The starting design is a nanobody modelled against a transglycosylase SLT domain-containing protein from Devosiaceae, with CDR1 and CDR2 resting mostly on helices and part of the framework lying against a long loop. All structures and outcomes here are computed predictions, and none comes from an assay. Residues are numbered sequentially along each chain, without an antibody scheme.

The target sequence, possibly one domain of the protein, is: MTPAQRSVVWQNLFIALTRFESNYIPTVSFNETDFDPRLVERNGDPVISRGLLQISIGSANGYMCRIEDAQQLHDPETNLRCAVRIASRWVQRDGVITGGTAGAWRGMARYWSPFRRDDSRNSIMQSVRSSPGC

The starting nanobody is: EVQLVESGGGLVQAGGSLRLFCAASGFTVEDYFMAWLRQAPGKRREWVALITPFGSTDYADSVKDRFTISRDNAKNTVSLQMNSLKPEDTAIYFCAREDPGRYTLWGQGTQVTVSS

Here is the predicted structure of the unmutated complex.
């Protein structure tokens, strides 16, 4: 796959994923700790998924996105740059965009739940299948 | 099934050391962000240390340079070496499997008590 073809695949992939995560609204947030009280940030604060790709500050910094203020994740460019970093780390390690099953998710399914359900995963992957090399 | 079991807690005098162990079954620790957290009586849970699937580590400021998290992929365990212990380190310590920002699996916890 050429660099241009890879770029198109990544663009289509993130456009489809962003629909599922935030409906393209960079200001949305979701309190994960209200859903699962066992989830906490390093300082004991609630875990809040923020922005286009629903990234929390703890996970962003676990992937070395270097976010100092959680509100920065509402900036579309910051959020997407971190999302690309997260996706690249897992796709490079696992050699697939998505795969696996519960307990052993691979690629982007390690981080984003739409890849863990057949209907949403198939919808996302359909948007990229027209790309050469898929 | 999926399980985390902590061990190695106990009573130790200030300035002493302890090593905690976390044995995982039902999943591979190398595939997950693994953490130690602690909770003192009447306080919120406090994150202590993290080891990532990519080998990097991070620590709360209060334990930095005294605690070391490590992982043994062959034994499927995570450990926490705690040196220069202080009475403020007294807590129940939990091993956790983290999906950063999403979901955490917890062990039962192990008590660490540091006497002055």
């Amino acid at each position: 796959m050429t660099p241009a073809q890879r770029s198109v695949v990544w663009q289509n992939l993130f456009i489809a994923l962003t629909r599922f995560e935030s409906n393209y609204i960079p200001t949305v947030s979701f309190n994960e700790t209200d859903f699962d009280p066992r989830l906490v940030e390093r300082n004991g604060d609630p875990v809040i998924s923020r922005g286009l790709l629903q990234i929390s500050i703890g996970s962003a910094n676990g992937y070395m996105c270097r976010i100092e203020d959680a509100q920065q994740l509402h900036d579309p460019e910051t959020n997407l740059r971190c999302a690309v970093r997260i996706a690249s780390r897992w796709v490079q390690r696992d050699g697939v965009i998505t795969g696996g099953t519960a307990g052993a998710w691979r690629g982007m399914a390690r981080y984003w739940s739409p890849f863990r359900r057949d209907d949403s995963r198939n919808s996302i992957m359909q948007s990229v299948r027209s790309s050469p090399g898929c | 099934e999926v399980q985390l079991v902590e061990s190695g807690g106990g009573l130790v005098q200030a300035g002493g050391s302890l090593r905690l162990f976390c044995a995982a079954s039902g999943f591979t620790v190398e595939d997950y962000f693994m953490a130690w957290l602690r909770q003192a009586p009447g306080k919120r849970r406090e994150w202590v240390a993290l080891i990532t699937p990519f080998g990097s580590t991070d620590y709360a400021d209060s334990v930095k340079d005294r605690f070391t998290i490590s992982r043994d992929n062959a034994k499927n365990t995570v450990s926490l070496q705690m040196n220069s212990l202080k009475p403020e380190d007294t807590a129940i310590y939990f091993c956790a499997r983290e999906d950063p920002g999403r979901y955490t699996l917890w062990g039962q916890g192990t008590q660490v008590t540091v006497s002055s």

In CDR1, D31 forms salt bridges with target R93 and R110, the backbone of E30 hydrogen-bonds to target R93, and F33 packs against target G62 and Y63. In CDR2, P53 sits on target W90, and F54 lies against target Y63, R89 and W90. Binder W47 and D58 meet target R42 on the long loop. CDR3 contributes salt bridges from D99 to target R116 and from R102 to target E32. Each trial modifies the incumbent, the best design so far, and is compared with it.

The first trial is F33L/D99Y, replacing the ring on target G62 and Y63 and the aspartate paired with target R116. It scores below the incumbent and yields no reliable pose. Leucine may cover that helix less well than a flat ring, and tyrosine gives up a charge pair, but their effects cannot be separated.

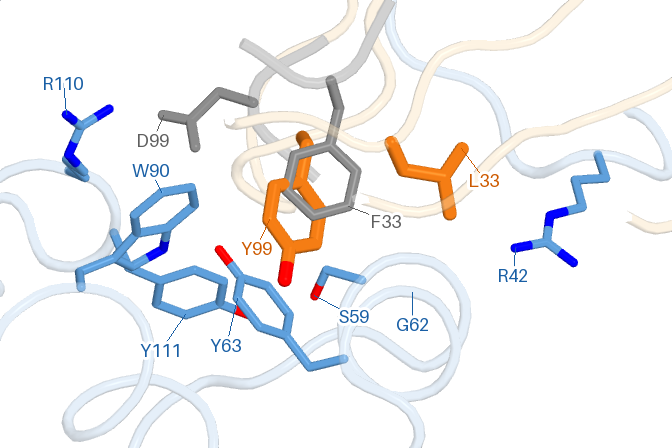
D99Y and F33L near target R42, S59, G62, Y63, W90, R110 and Y111, with old side chains in gray, new ones in orange and target residues in blue. Each close-up shows one of several predicted models, with close polar atoms joined by dashes; the discussion ignores those that don't recur across predictions.

Next is P100R, at a CDR3 proline that only grazes target S59, Y63 and Y111. This variant scores below the incumbent, and its placement is uncertain. One possibility is that the loop, which already carries R102, cannot accommodate another long, positive side chain.

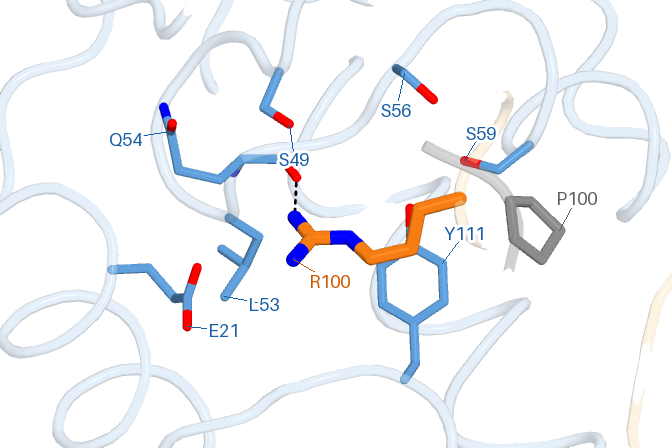
P100R with target E21, S49, Q54, S56, S59 and Y111.

The third trial, P100R/R102G/Y103I, repeats that substitution while removing the arginine paired with target E32 and a tyrosine that brushes target D36, R38 and L39. The combination scores above the incumbent and replaces it. R100 now forms salt bridges with target E21 and E32, hydrogen-bonds to the backbone of target Q54 and Y111 while packing against both, and uses its own backbone to bond with target S56 and S59. G102 lies lightly against the target loop, I103 makes a backbone-to-backbone hydrogen bond with target V40, and binder E98 settles against target R42. Since P100R alone was unfavorable, it evidently needs one or both companions, perhaps to clear its way to the acidic residues.

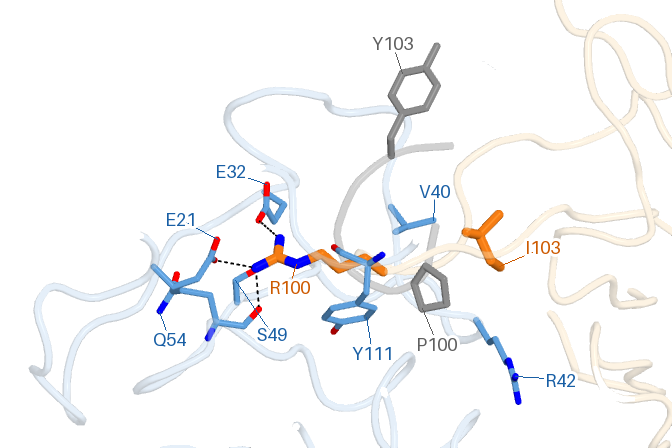
P100R and Y103I with target E21, E32, V40, R42, Q54 and Y111.

G102R then restores the original arginine where glycine skims target L39, V40 and V47. The result scores below the incumbent, with no dependable pose. This isolates a benefit of glycine over arginine in the new loop. Arginines at 100 and 102 may compete for target E32, or the loop may need glycine's compactness and flexibility.

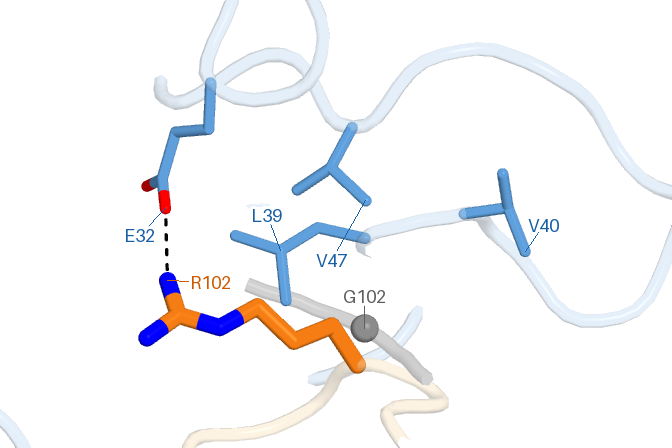
G102R beside target E32, L39, V40 and V47.

In CDR2, F54S changes a phenylalanine nestled among target Y63, R89, W90 and R93. It scores far below the incumbent, and the complex cannot be modelled with confidence. Aromatic rings and the long flanks of arginines make good surroundings for a phenyl ring, and serine probably leaves most of that surface uncovered.

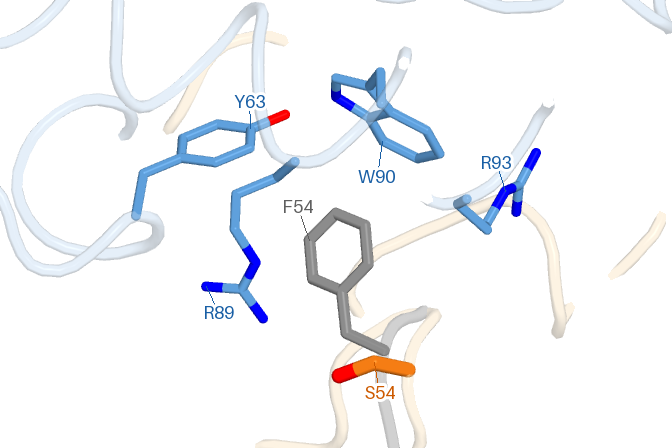
F54S, laid onto the earlier design's pose, among target Y63, R89, W90 and R93.

F54N puts an amide in place of the same ring. It too lands far below the incumbent, without a trustworthy pose. Asparagine is larger than serine and has a planar end, but it apparently cannot stand in for a broad nonpolar face.

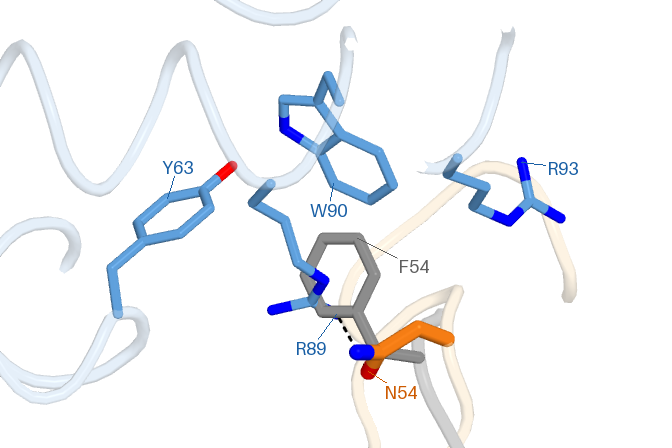
F54N among target Y63, R89, W90 and R93.

The seventh trial is D31T/G101A. In the incumbent, D31 pairs with target R93 and hydrogen-bonds through its backbone to target R110, while G101 lightly touches target L39, V47 and S56. The pair scores far below the incumbent and has no well-defined pose. Losing a negative charge among arginines could be responsible, as could adding a methyl group to a closely fitted loop.

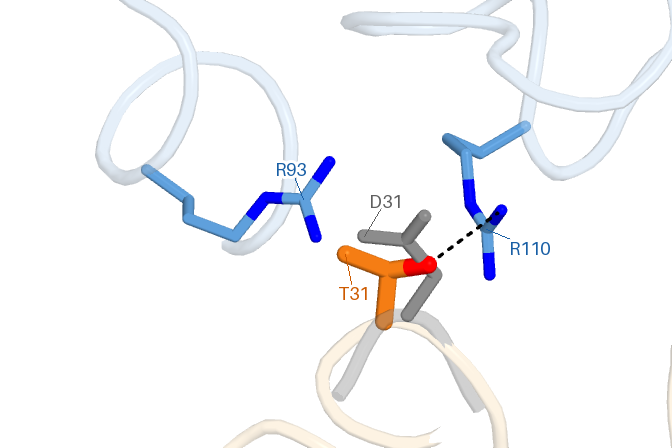
D31T with target R93 and R110.

R100M replaces the arginine that bridges to target E21 and E32 and bonds to the backbone of target Q54 and Y111. This scores below the incumbent, and no convincing pose emerges. Methionine keeps much of the length but has neither the charge nor the hydrogen-bond donors, which suggests that filling the space is not enough.

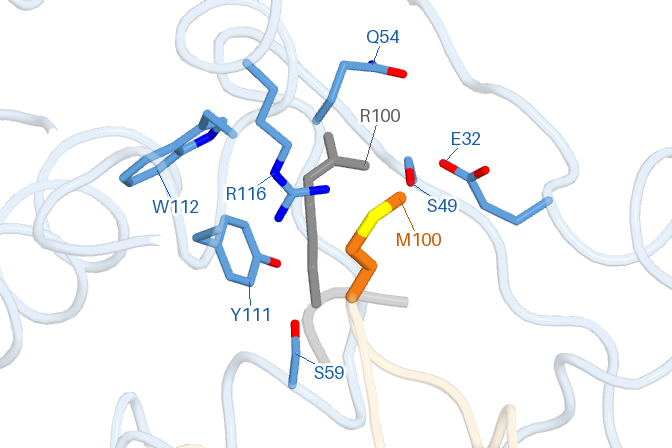
R100M with target E32, S49, Q54, Y111, W112 and R116.

The ninth trial, T104D, alters a CDR3 threonine packed against target L39. The variant scores above the incumbent and is carried forward. D104 makes only glancing contact with target R38 and L39, while in CDR1, D31 gains a salt bridge to target R106. An extra negative charge may suit this arginine-rich surface, although the local contacts do not explain the gain.

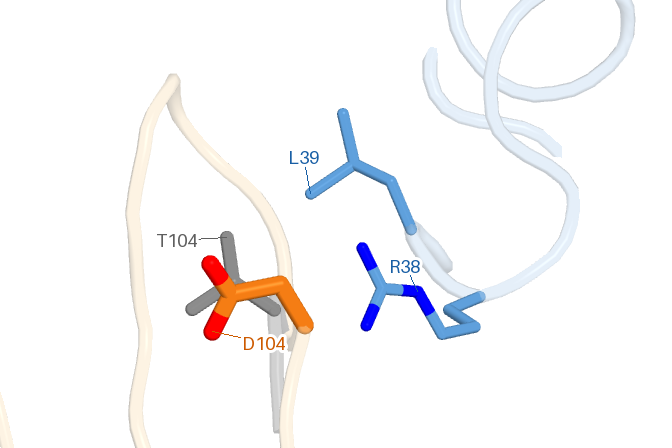
T104D next to target R38 and L39.

F33L/T52L/D104Y follows, changing the ring on target G62 and Y63, a CDR2 threonine just touching target G62, and the new aspartate near target R38 and L39. Together they score far below the incumbent, leaving the pose unresolved. Both variants containing F33L have now lost ground, which casts suspicion on it, but crowding by L52 or the loss of charge at 104 could also be the cause.

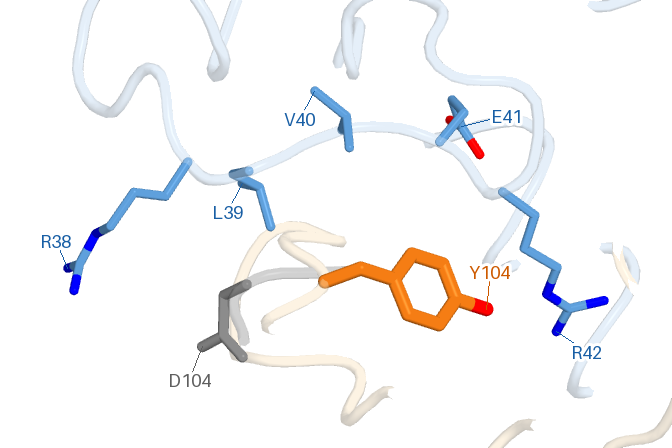
D104Y, laid onto the earlier design's pose, along target R38 to R42.

The eleventh trial is E98D/R100D/I103F. E98 packs and forms a salt bridge with target R42, and I103 rests on that same arginine while bonding to the backbone of target V40. In this incumbent's model, R100 only grazes target L39, V47 and S56, so its earlier network is not a fixture. The triple scores below the incumbent. The shorter D98 has no stable partner, and D100 brings a negative charge close to target E32. F103 keeps the backbone bond and packs against target E41 and R42, but binder E30 loses its bond to target R93 and binder L50 its contact with target R42. Repulsion at 100 and the lost salt bridge at 98 are both plausible costs.

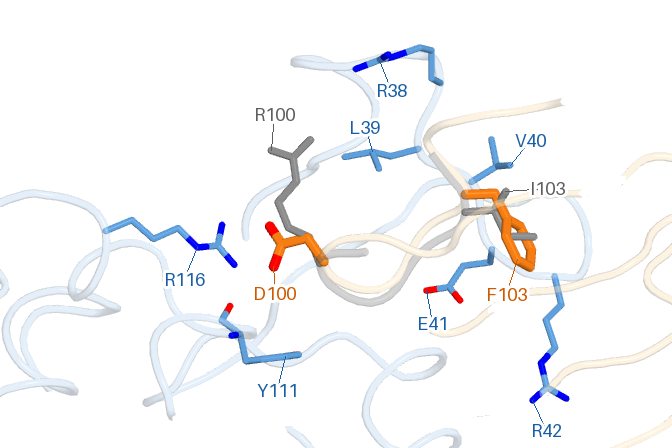
R100D and I103F with target R38 to R42, Y111 and R116.

R100A/I103Y truncates that lightly engaged arginine and returns tyrosine to the position bonded to target V40 and resting on target R42. It falls far below the incumbent, and the model offers no firm placement. Alanine cannot reach the polar groups available to arginine, and tyrosine may fit the remodelled loop poorly, but the blame cannot be divided.

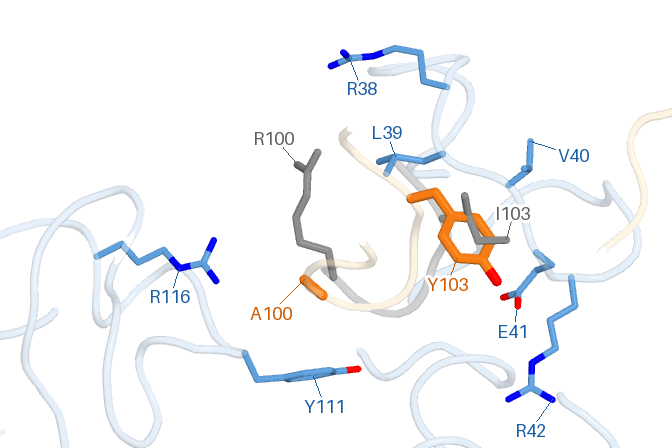
I103Y and R100A with target R38 to R42, Y111 and R116.

Back in CDR1, E30W replaces a glutamate whose contact with target R93 runs through its backbone. The variant scores about level with the incumbent, which stays. W30 makes the same hydrogen bond, as one might expect of an interaction that does not use the side chain.

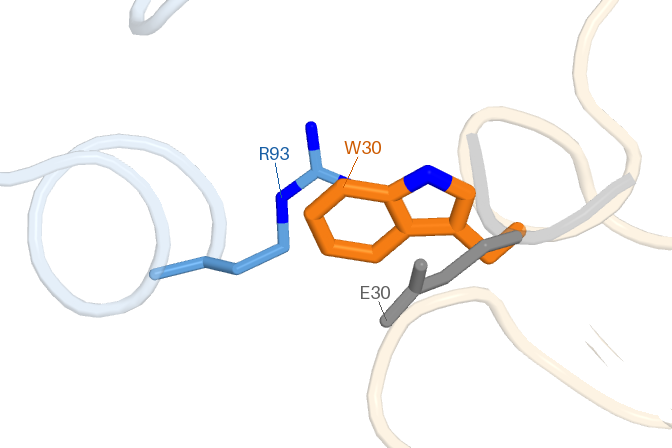
E30W beside target R93.

F54K places lysine where the phenyl ring meets target Y63, R89, W90 and R93. It scores far below the incumbent, again with no credible pose. A positive charge near these arginines is probably unwelcome, but neutral serine and asparagine also fared very poorly, so the missing ring is the likelier common cause.

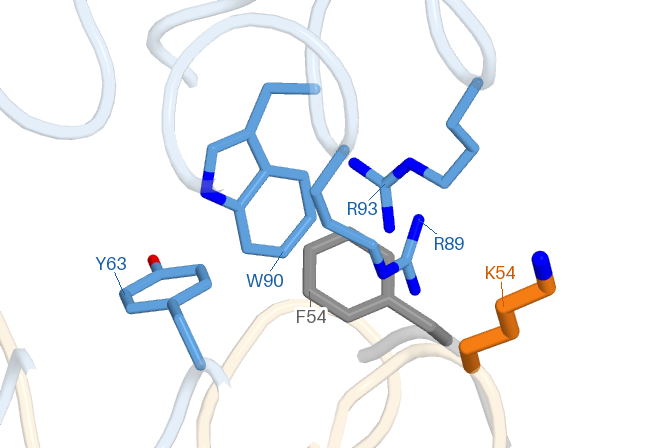
F54K among target Y63, R89, W90 and R93.

The fifteenth trial is T28A/D99Y. T28 has no steady contact with the target, and D99 by now only brushes target L39, R110 and R116. This pair scores above the incumbent and takes its place. A28 remains out of contact, while Y99 hydrogen-bonds to target R116. Binder D31 gains packing against target R110, and R100 a hydrogen bond to target S49, although binder L50 and E98 stop packing against target R42. Tyrosine may reach R116 more readily than the short aspartate in this loop, but an indirect effect of T28A cannot be excluded. D99Y also appeared in the first trial, with a different partner and the original CDR3, so that loss was a poor guide to its value here.

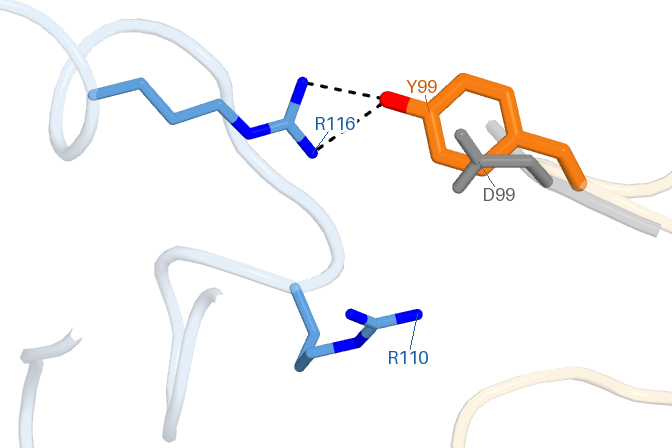
D99Y with target R110 and R116.

E30W is then tried on the new incumbent, where the glutamate still bonds to target R93 through its backbone. This time it scores above the incumbent and is kept. W30 retains that bond and gains no other contact, so the contacts explain neither the improvement nor why the same substitution was neutral before.

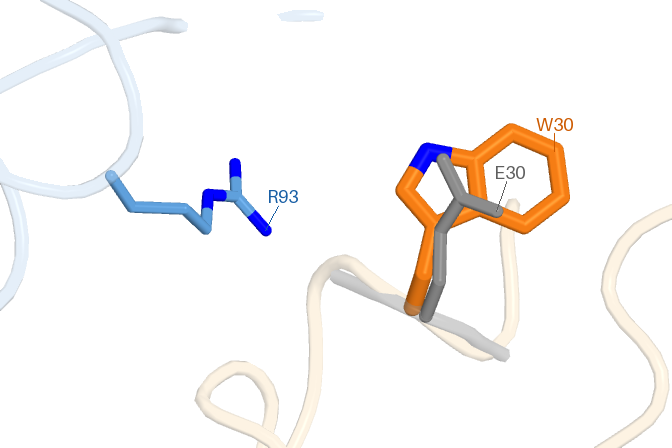
E30W and target R93.

G55D/S56T changes neighboring CDR2 residues, neither of which holds a steady contact with the target. It scores about the same as the incumbent and is not adopted. Binder D55 finds no partner, and binder T56 merely grazes target R89. These positions seem too peripheral for either change to matter much.

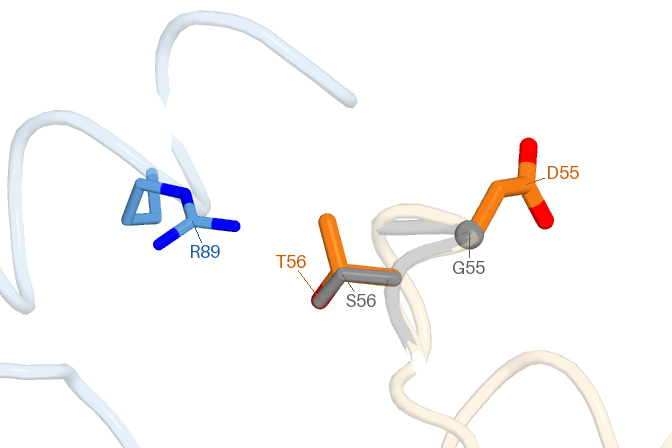
S56T and G55D near target R89.

The eighteenth trial is Y32Q/R100K/G102W. Binder Y32 lightly touches target R110, and G102 skims target L39, V40, E41 and V47. R100 in this incumbent pairs with target E32, hydrogen-bonds to target S49, Q54, S56 and Y111, and packs against that tyrosine. The variant scores far below the incumbent. Q32 still just touches target R110. K100 packs against target Y111 and makes a backbone hydrogen bond to target S59, but arginine's salt bridge and hydrogen bonds are gone. W102 packs against target E32, L39, V47 and S56, also hydrogen-bonding to the serine. Elsewhere, binder R44 pairs with target D45 and binder W106 meets target V40, while D31 loses its packing against target R110. The added contacts evidently do not compensate. Lysine may be unable to reproduce the guanidinium's bonding, or tryptophan may obstruct the approach to target E32, and the trial does not distinguish these.

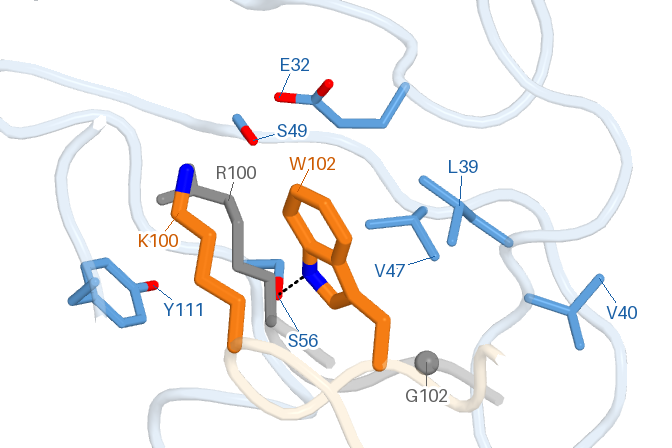
R100K and G102W with target E32, L39, V47, S49, S56 and Y111.

The best design overall comes from the sixteenth trial and carries T28A/E30W/D99Y/P100R/R102G/Y103I/T104D. It scores far above the starting nanobody, and its predicted interface is moderately confident.

Its sequence is: EVQLVESGGGLVQAGGSLRLFCAASGFAVWDYFMAWLRQAPGKRREWVALITPFGSTDYADSVKDRFTISRDNAKNTVSLQMNSLKPEDTAIYFCAREYRGGIDLWGQGTQVTVSS

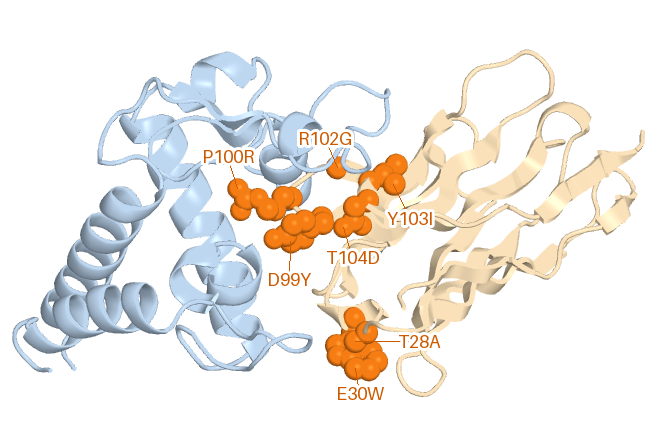
The whole final complex, with the target in pale blue, the binder in pale orange and side chains that differ from the start as orange spheres.

On this target, the predictions most clearly favor phenylalanine at binder position 54, against target Y63, R89, W90 and R93, and disfavor small polar or positive replacements. Around it, the favored design keeps P53 on target W90, F33 on target G62 and Y63, and an acidic D31 among target R93, R106 and R110, though none of these was changed alone. Position 30 contributes through its backbone, with tryptophan preferred in only one background.

In CDR3, the predictions favor arginine at 100, reaching target E32 and the polar groups around target S49, Q54 and Y111, together with glycine at 102. Every variant that replaced either scored lower. The best model also has glutamate at 98 paired with target R42, tyrosine at 99 bonded to target R116, isoleucine at 103 joined backbone to backbone with target V40, and aspartate at 104 against target L39. Within this loop, the predictions argue against an acid near target E32, a bulky side chain at 102, and arginines at both 100 and 102.